The target is an NAD(P)H-dependent oxidoreductase from a Verrucomicrobiota bacterium.

Target sequence: MEEPSSEYLIVSGSLRSNSRSRAMAQFLTDCYRSQGIAAQMIDLRSLPLPFCDGEAAYDHESVIAVSKTISSARVVIIATPIYNFDASAALKNLIELTGESWEDKIVGFLCAAGGSASYMSVMSFANSLMLDFRCLIIPRMVYATNEDFSDGQLSSSEVRQRVRALALASTRIRNS

Starting nanobody, numbered sequentially along the chain: EVQLVESGGGLVQAGGSLRLSCVASGITLSRFYNAWYRQPPGNERDWVATIFLTVPLYADSVKGRFTVSRDNAKNTLYLQMNSLEPEDTATYYCWDGDLDIWGQGTLVTVSS

Here is the predicted structure of the unmutated complex.
Amino acid sequence: MEEPSSEYLIVSGSLRSNSRSRAMAQFLTDCYRSQGIAAQMIDLRSLPLPFCDGEAAYDHESVIAVSKTISSARVVIIATPIYNFDASAALKNLIELTGESWEDKIVGFLCAAGGSASYMSVMSFANSLMLDFRCLIIPRMVYATNEDFSDGQLSSSEVRQRVRALALASTRIRNS
Amino acid sequence: EVQLVESGGGLVQAGGSLRLSCVASGITLSRFYNAWYRQPPGNERDWVATIFLTVPLYADSVKGRFTVSRDNAKNTLYLQMNSLEPEDTATYYCWDGDLDIWGQGTLVTVSS
């Protein structure tokens, strides 16, 4: 049986149909493609997971499948809306369900917020990944606000360049 | 070049069934992440069903009525739609998540 083997995984953590952070994830996919990289994207809106109950939820087929995909990746880029100064609840649930699959991952962030007041707010989520799973966080976190989007797409030239820089950095950072 | 082409849409009475097909051309590699979306008239495109690896997943509104499946030998994604209701009226699109490409859509109209 062939398994997914993408070294680069992009996780879109929004459950909204019209999502700015998903637009950032889509642009990042293009950035990887321009570098000859076929990154895998998973979208939590189209891949519902059970709530973690600390027991039976771990055995759900969708959790097992996603765990394999995360485990196979070296680099995981998390695209998240900023809710209440943190990542989305869906992403927290994903981490709880797939736990050990995150060990030693290289992790980057694409963050979309309503305004600049919540800048850096994902750092608590990043801290948890570092402490629990020894993840290395790419020091090129990309933060975008409503003004950086037009017609549902990432339009700011400055933010687009930061996404390209994140993509490039992710190819050079190793956890060895 | 990979293209996705949907077919099987049409007019059906409430309670009826349709089977949608989405044929992928230009690729023979295993595909792992495929989905159906639909766009009701005047509304946004909504997720319907996914097959991820071998695991089928469904939106609550279609659970028990719709079945997603994939035949890799034919490069075809299917959506079997049973017990159709007028609320299922929409243009249905297939999406390949491994390639991030969309088909052109096929219209399903469910009359009361």

All complexes here are modeled, and the binding outcomes drawn from them are predictions rather than measurements.

## Trial 1: V55→G

V55, in the binder's CDR2, rests against the helical target residues E61 and S62. Compared with the starting design, V55→G produces far looser predicted binding.

The variant cannot be placed on the target with confidence, so it has no reliable contacts to inspect. Glycine removes the side chain and frees the backbone, and either effect could unsettle CDR2. The substitution is dropped.

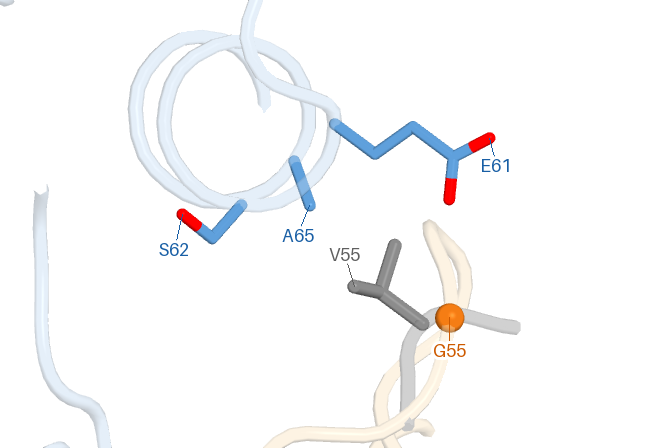
V55→G laid onto the earlier design's pose near target E61, S62 and A65, with the old side chain gray, the new residue orange and the target's residues blue. Here and below, any dashes link polar atoms that lie close in one sampled model; the text goes by what most predictions agree on, which may be fewer bonds.

## Trial 2: Y33→V and F52→H

The binder's Y33, in CDR1, lies against target M41 and I42 and hydrogen-bonds to S46 and the backbone of D43. F52, in CDR2, covers a largely nonpolar target patch made of I42, L47, A65, V66 and T69. The predicted outcome for the pair, with the starting design as the point of comparison, is a large loss.

No dependable binding mode emerges. Valine cannot make tyrosine's side-chain hydrogen bonds, and histidine brings a smaller, polar ring to a greasy surface. Either could be responsible, and neither is kept.

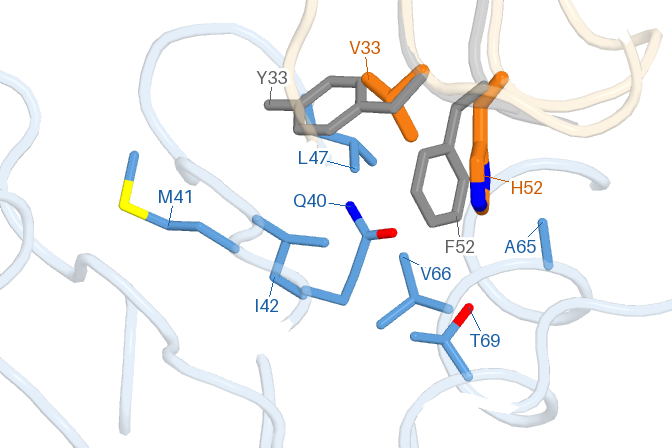
Y33→V and F52→H laid onto the earlier design's pose, with target M41, I42, L47, A65, V66 and T69.

## Trial 3: F32→I and V55→F

F32, in the binder's CDR1, leans on E2, E3 and P4 near the target's N-terminus, while V55 meets target E61 and S62. The predicted binding outlook for the two substitutions is strongly negative relative to the starting design.

The model leaves the position of this binder uncertain. One site loses a flat aromatic ring and the other gains one where a small side chain used to fit, but their effects cannot be separated. Both are discarded.

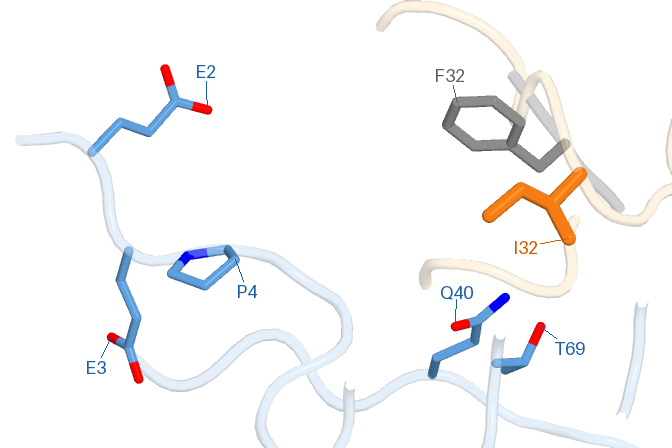
The F32→I site, with target E2, E3, P4, Q40 and T69.

## Trial 4: F52→R and D100→P

The binder's F52 sits on the nonpolar patch around target I42, L47 and V66. D100, in CDR3, only grazes target R33. By the model's reckoning, the variant with F52→R and D100→P is a much weaker binder than the starting design.

Again there is no trustworthy complex. Burying arginine's charge against nonpolar residues would be costly, though proline may also distort CDR3. The starting design stays in place.

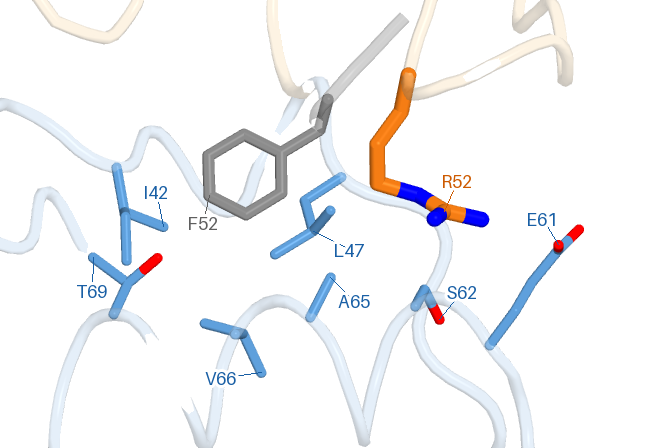
The F52→R site, with target I42, L47, E61, S62, A65, V66 and T69.

## Trial 5: D98→K

D98, in the binder's CDR3, makes only glancing contact with Q40 on a target strand. With D98→K, predicted affinity roughly matches that of the starting design.

K98 forms a salt bridge with target E3. Meanwhile, binder F32 and L53 both lose target P4, and F32 picks up Q40, I42 and T69. The gains and losses may cancel, and a salt bridge to a probably mobile chain end may be worth little. The substitution is not carried forward.

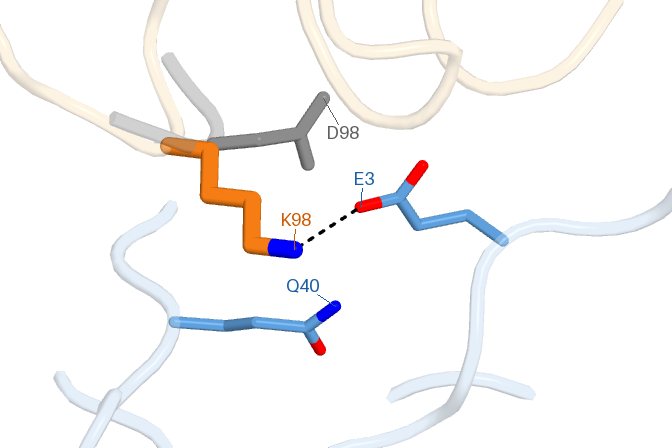
D98→K, with target E3 and Q40.

## Trial 6: D98→N

This trial replaces the binder's D98, which just brushes target Q40, with its neutral amide counterpart. In this model, D98→N appears to leave the binder no better or worse at binding the target.

N98 hydrogen-bonds to Q40. Such a bond may merely replace one to water, which would explain the lack of benefit. Neither removing nor reversing the charge here has mattered much, and D98 stays.

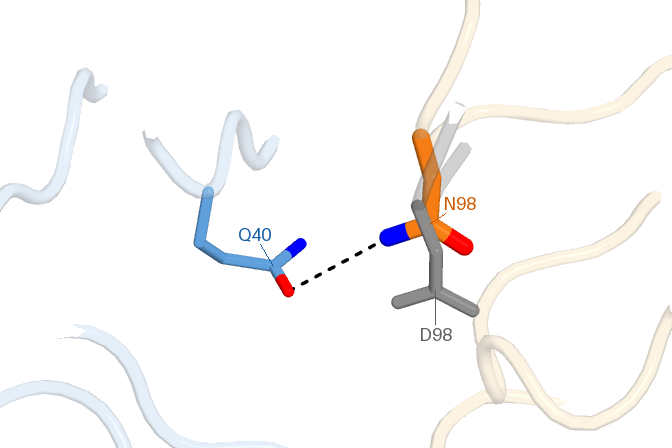
D98→N, with target Q40.

## Trial 7: V55→I

The binder's V55, against target E61 and S62, grows by a single methylene group. Compared with the starting design, V55→I produces much looser predicted binding.

The model finds no convincing placement, so contacts cannot explain why so modest a change costs so much. Since glycine also fares badly, the site may need something very close to valine's size and shape. Valine is retained.

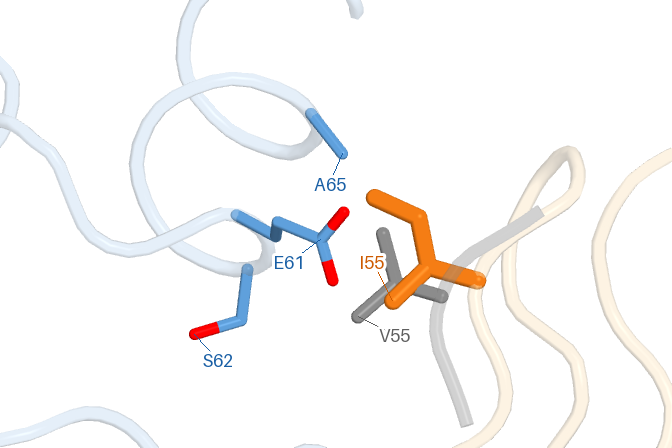
V55→I, with target E61, S62 and A65.

## Trial 8: F32→L

The ring of binder F32 lies along target E2, E3 and P4. Set against the starting design, the predicted outcome for F32→L is a loss.

L32 keeps P4 but no longer reaches E2 or E3. Leucine is still hydrophobic, so the likely shortfall is the ring's length and broad, flat face. F32 stays.

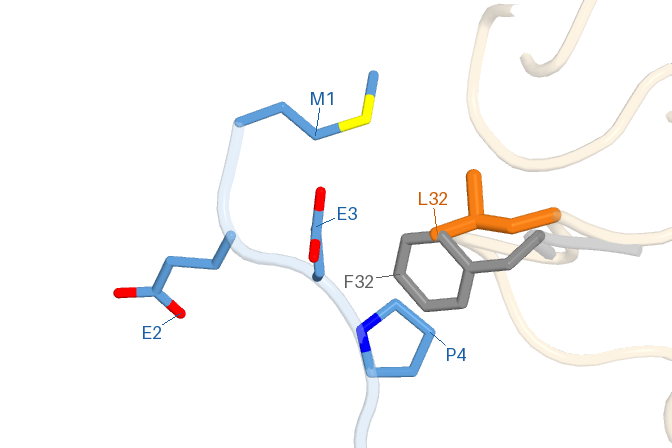
F32→L, with target M1, E2, E3 and P4.

## Trial 9: F52→G

This substitution strips away the binder side chain that spans target I42, L47, A65, V66 and T69. The modeled binding outlook for F52→G is strongly negative relative to the starting design.

The variant has no well-defined position on the target. Unlike the histidine and arginine variants, it carries no other change, so position 52 alone accounts for the loss. All three results fit the idea that this patch needs a large nonpolar side chain. Phenylalanine is kept.

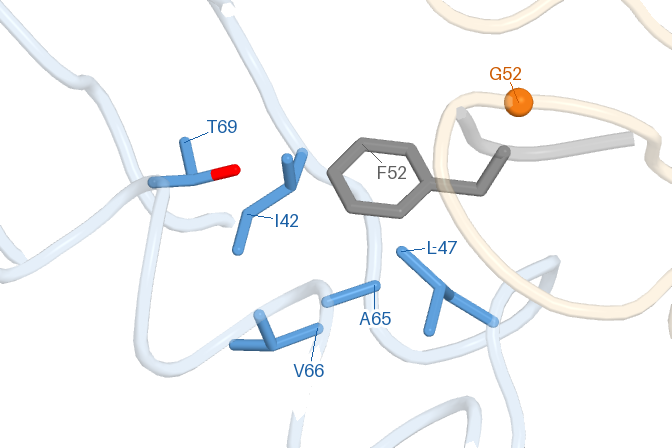
F52→G laid onto the earlier design's pose, with target I42, L47, A65, V66 and T69.

## Trial 10: Y33→L and D98→S

Binder Y33 touches target M41 and I42 and hydrogen-bonds to S46 and the D43 backbone, while D98 skims target Q40. By the model's reckoning, the variant with Y33→L and D98→S is a far stronger binder than the starting design.

L33 gives up tyrosine's contacts and settles against target L47. S98 hydrogen-bonds to the backbone of target M41. Binder F32 shifts from target E3 and P4 onto Q40, M41 and I42, and the salt bridge between binder D46 and target R45 disappears.

Two smaller side chains may let CDR1 and CDR3 sit more snugly along the target strand, although neither substitution can be credited alone. Both are carried forward, and this variant becomes the best design so far.

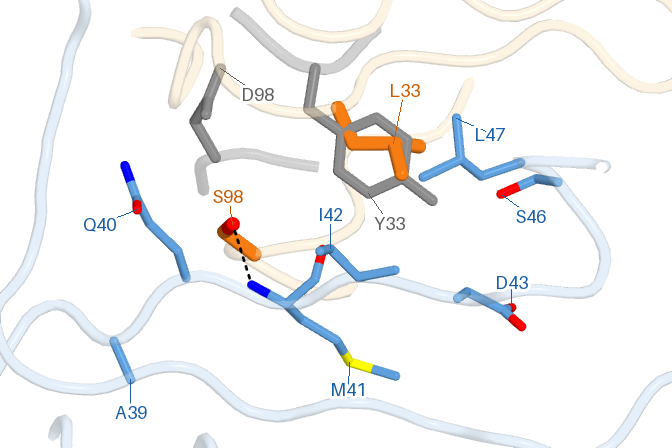
Y33→L and D98→S, with target Q40, M41, I42, D43, S46 and L47.

## Trial 11: L33→Q

The binder's newly introduced L33 rests on target L47. With L33→Q, predicted affinity increases relative to the best design so far.

Q33 hydrogen-bonds to target S46 and the D43 backbone, the same partners that tyrosine had. Nearby, binder S30 gains a hydrogen bond to Q40, and F32 trades M41 and I42 for P4 and S5. Binder V55 loses touch with S62.

Glutamine probably satisfies polar groups that leucine cannot, without tyrosine's bulk. Those bonds are evidently not the whole story, since the leucine design outranks the start without them. Q33 is kept alongside S98.

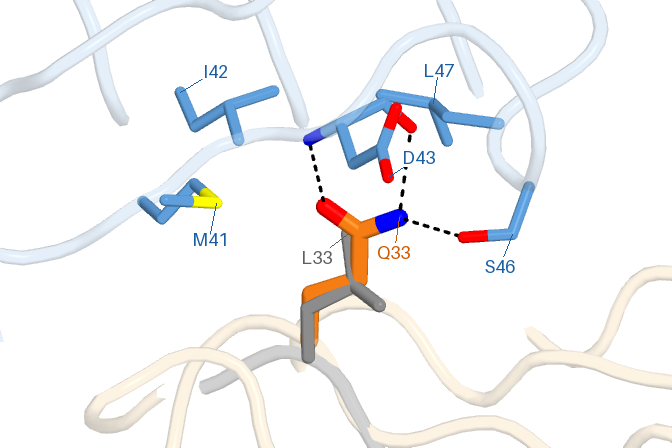
L33→Q, with target M41, I42, D43, S46 and L47.

## Trial 12: L53→I and L99→F

L53, in the binder's CDR2, contacts target A65, and L99, in CDR3, lies against target R33. In this model, L53→I with L99→F appears to leave the binder worse at binding than the best design so far.

I53 makes only faint contact with A65 and T69, and F99 hydrogen-bonds to R33 through its backbone. CDR1 also rearranges: binder S30 loses its bond to Q40, R31 and F32 leave P4, and F32 moves onto target L9, M41 and I42. Isoleucine's branching may fit the helix less well, but the phenylalanine could equally be the cause. Both leucines stay.

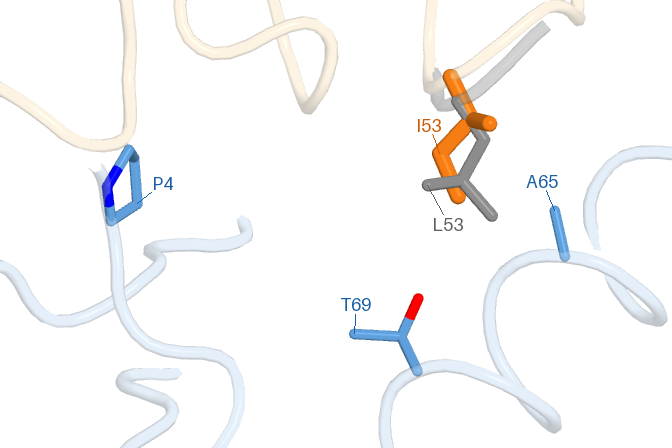
The L53→I site, with target P4, A65 and T69.

## Trial 13: R31→F and Q33→N

In the binder's CDR1, R31 leans on target P4, and Q33 bonds to target S46 and the D43 backbone. Compared with the best design so far, R31→F with Q33→N produces looser predicted binding.

F31 finds no lasting contact, and N33 bonds to the backbone of target M41 in place of glutamine's partners. The binder also loses the contacts of S30 with Q40, F32 with T69 and Y37 with R45. It gains contact between L57 and target P48, and a bond from the L99 backbone to R33. Asparagine may be too short to bridge D43 and S46, though the change at 31 could contribute as well. Neither is kept.

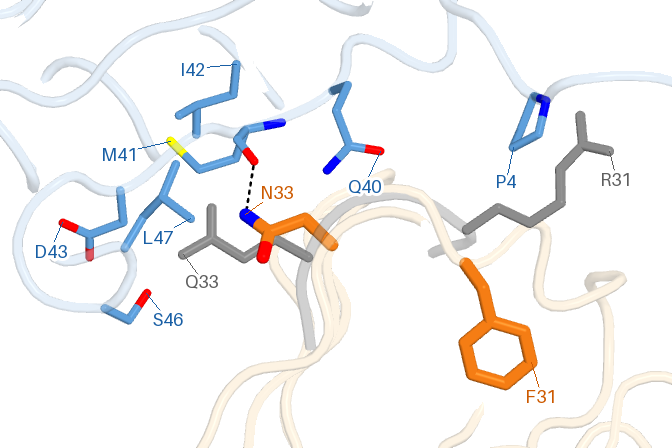
Q33→N and R31→F, with target P4, Q40, M41, D43 and S46.

## Trial 14: D100→L

In the best design so far, binder D100 touches and hydrogen-bonds to Q26 on a target helix. With that design as the point of comparison, the predicted outcome for D100→L is a gain.

L100 gives up the hydrogen bond but lies against Q26, T29 and M41, spanning the helix and the neighboring strand. In CDR2, V55 regains target S62, while L57 exchanges S62 for P48. Covering the methionine and the nonpolar parts of Q26 and T29 is probably worth more than the lost bond, and it avoids pulling a charge out of water. L100 is carried forward with Q33 and S98.

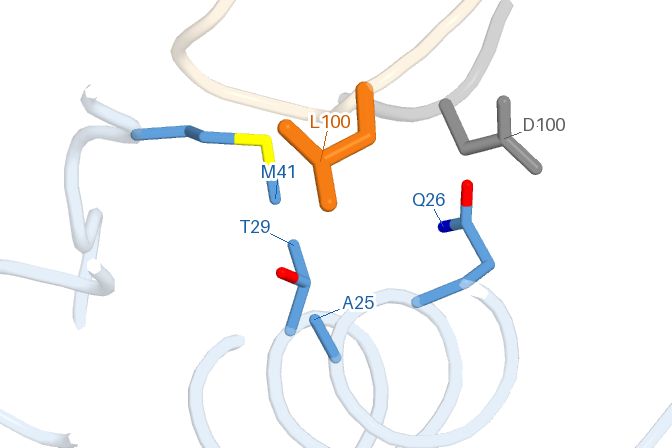
D100→L, with target A25, Q26, T29 and M41.

## Trial 15: L53→Y

Binder L53 now touches both P4 and A65 of the target. The predicted binding outlook for L53→Y is strongly negative relative to the best design so far.

Y53 reaches target E3 and hydrogen-bonds to T69 instead. However, binder F52 loses T69, F32 loses S5 and Y37 loses R45. The larger ring probably fits poorly in leucine's space and disturbs its neighbors, at a cost the new bond does not repay. The substitution is dropped.

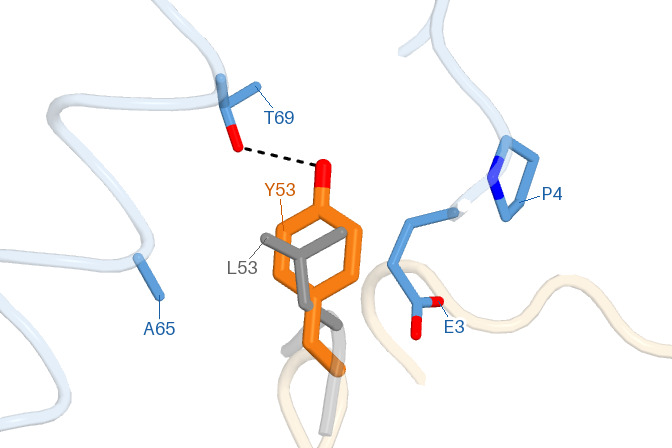
L53→Y, with target E3, P4, A65 and T69.

## The resulting design

The best design overall comes from trial 14 and differs from the start by Y33→Q, D98→S and D100→L. It is predicted to bind far better than the starting nanobody, and its interface is modeled with confidence.

Final sequence: EVQLVESGGGLVQAGGSLRLSCVASGITLSRFQNAWYRQPPGNERDWVATIFLTVPLYADSVKGRFTVSRDNAKNTLYLQMNSLEPEDTATYYCWDGSLLIWGQGTLVTVSS

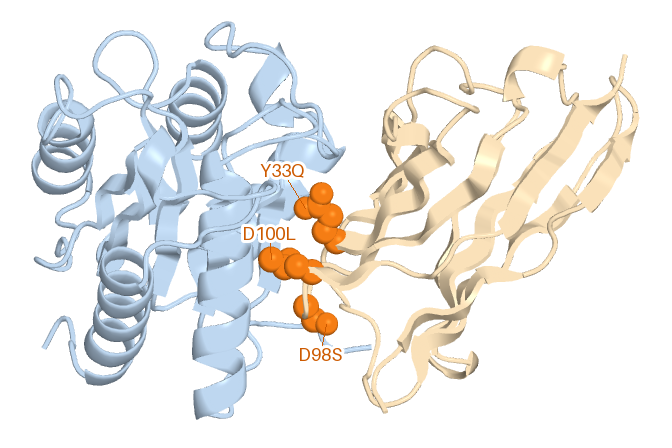
The whole final complex, with the target pale blue, the binder pale orange and the side chains that differ from the start as orange spheres.

## What this target wants from a binder

The predictions favor a large nonpolar anchor on the target's I42, L47, A65, V66 and T69, supplied by binder F52. Its CDR2 neighbors appear to need a close fit, with leucine at 53 against target P4 and A65 and valine at 55 against E61 and S62. At binder position 32, an aromatic ring is preferred to leucine, and it ends up against target P4, S5, S6, Q40 and T69. At 100, leucine is preferred to aspartate for covering target Q26, T29 and M41.

Along the target strand and the loop after it, the predictions favor neutral hydrogen-bonding groups with the right reach. Binder Q33 links the D43 backbone and S46. S98 belongs to the favored combination, though its own contribution is not isolated and it is not among the main final contacts. Binder positions that were never varied complete the interface: S30 bonds to target Q40, G97 pairs backbone to backbone with M41, W95 covers M41 and D43, Y37 and T50 bond to S46, E44 bonds to S17, and W47 and L57 meet P48.

The models argue against removing the ring at binder position 52, shrinking or enlarging V55, or putting tyrosine at 53. Polar or charged replacements for F52 also look unfavorable, although they were tried only with other substitutions. An added salt bridge or hydrogen bond is not enough to improve predicted binding here, and it can accompany a large loss when the surrounding packing suffers.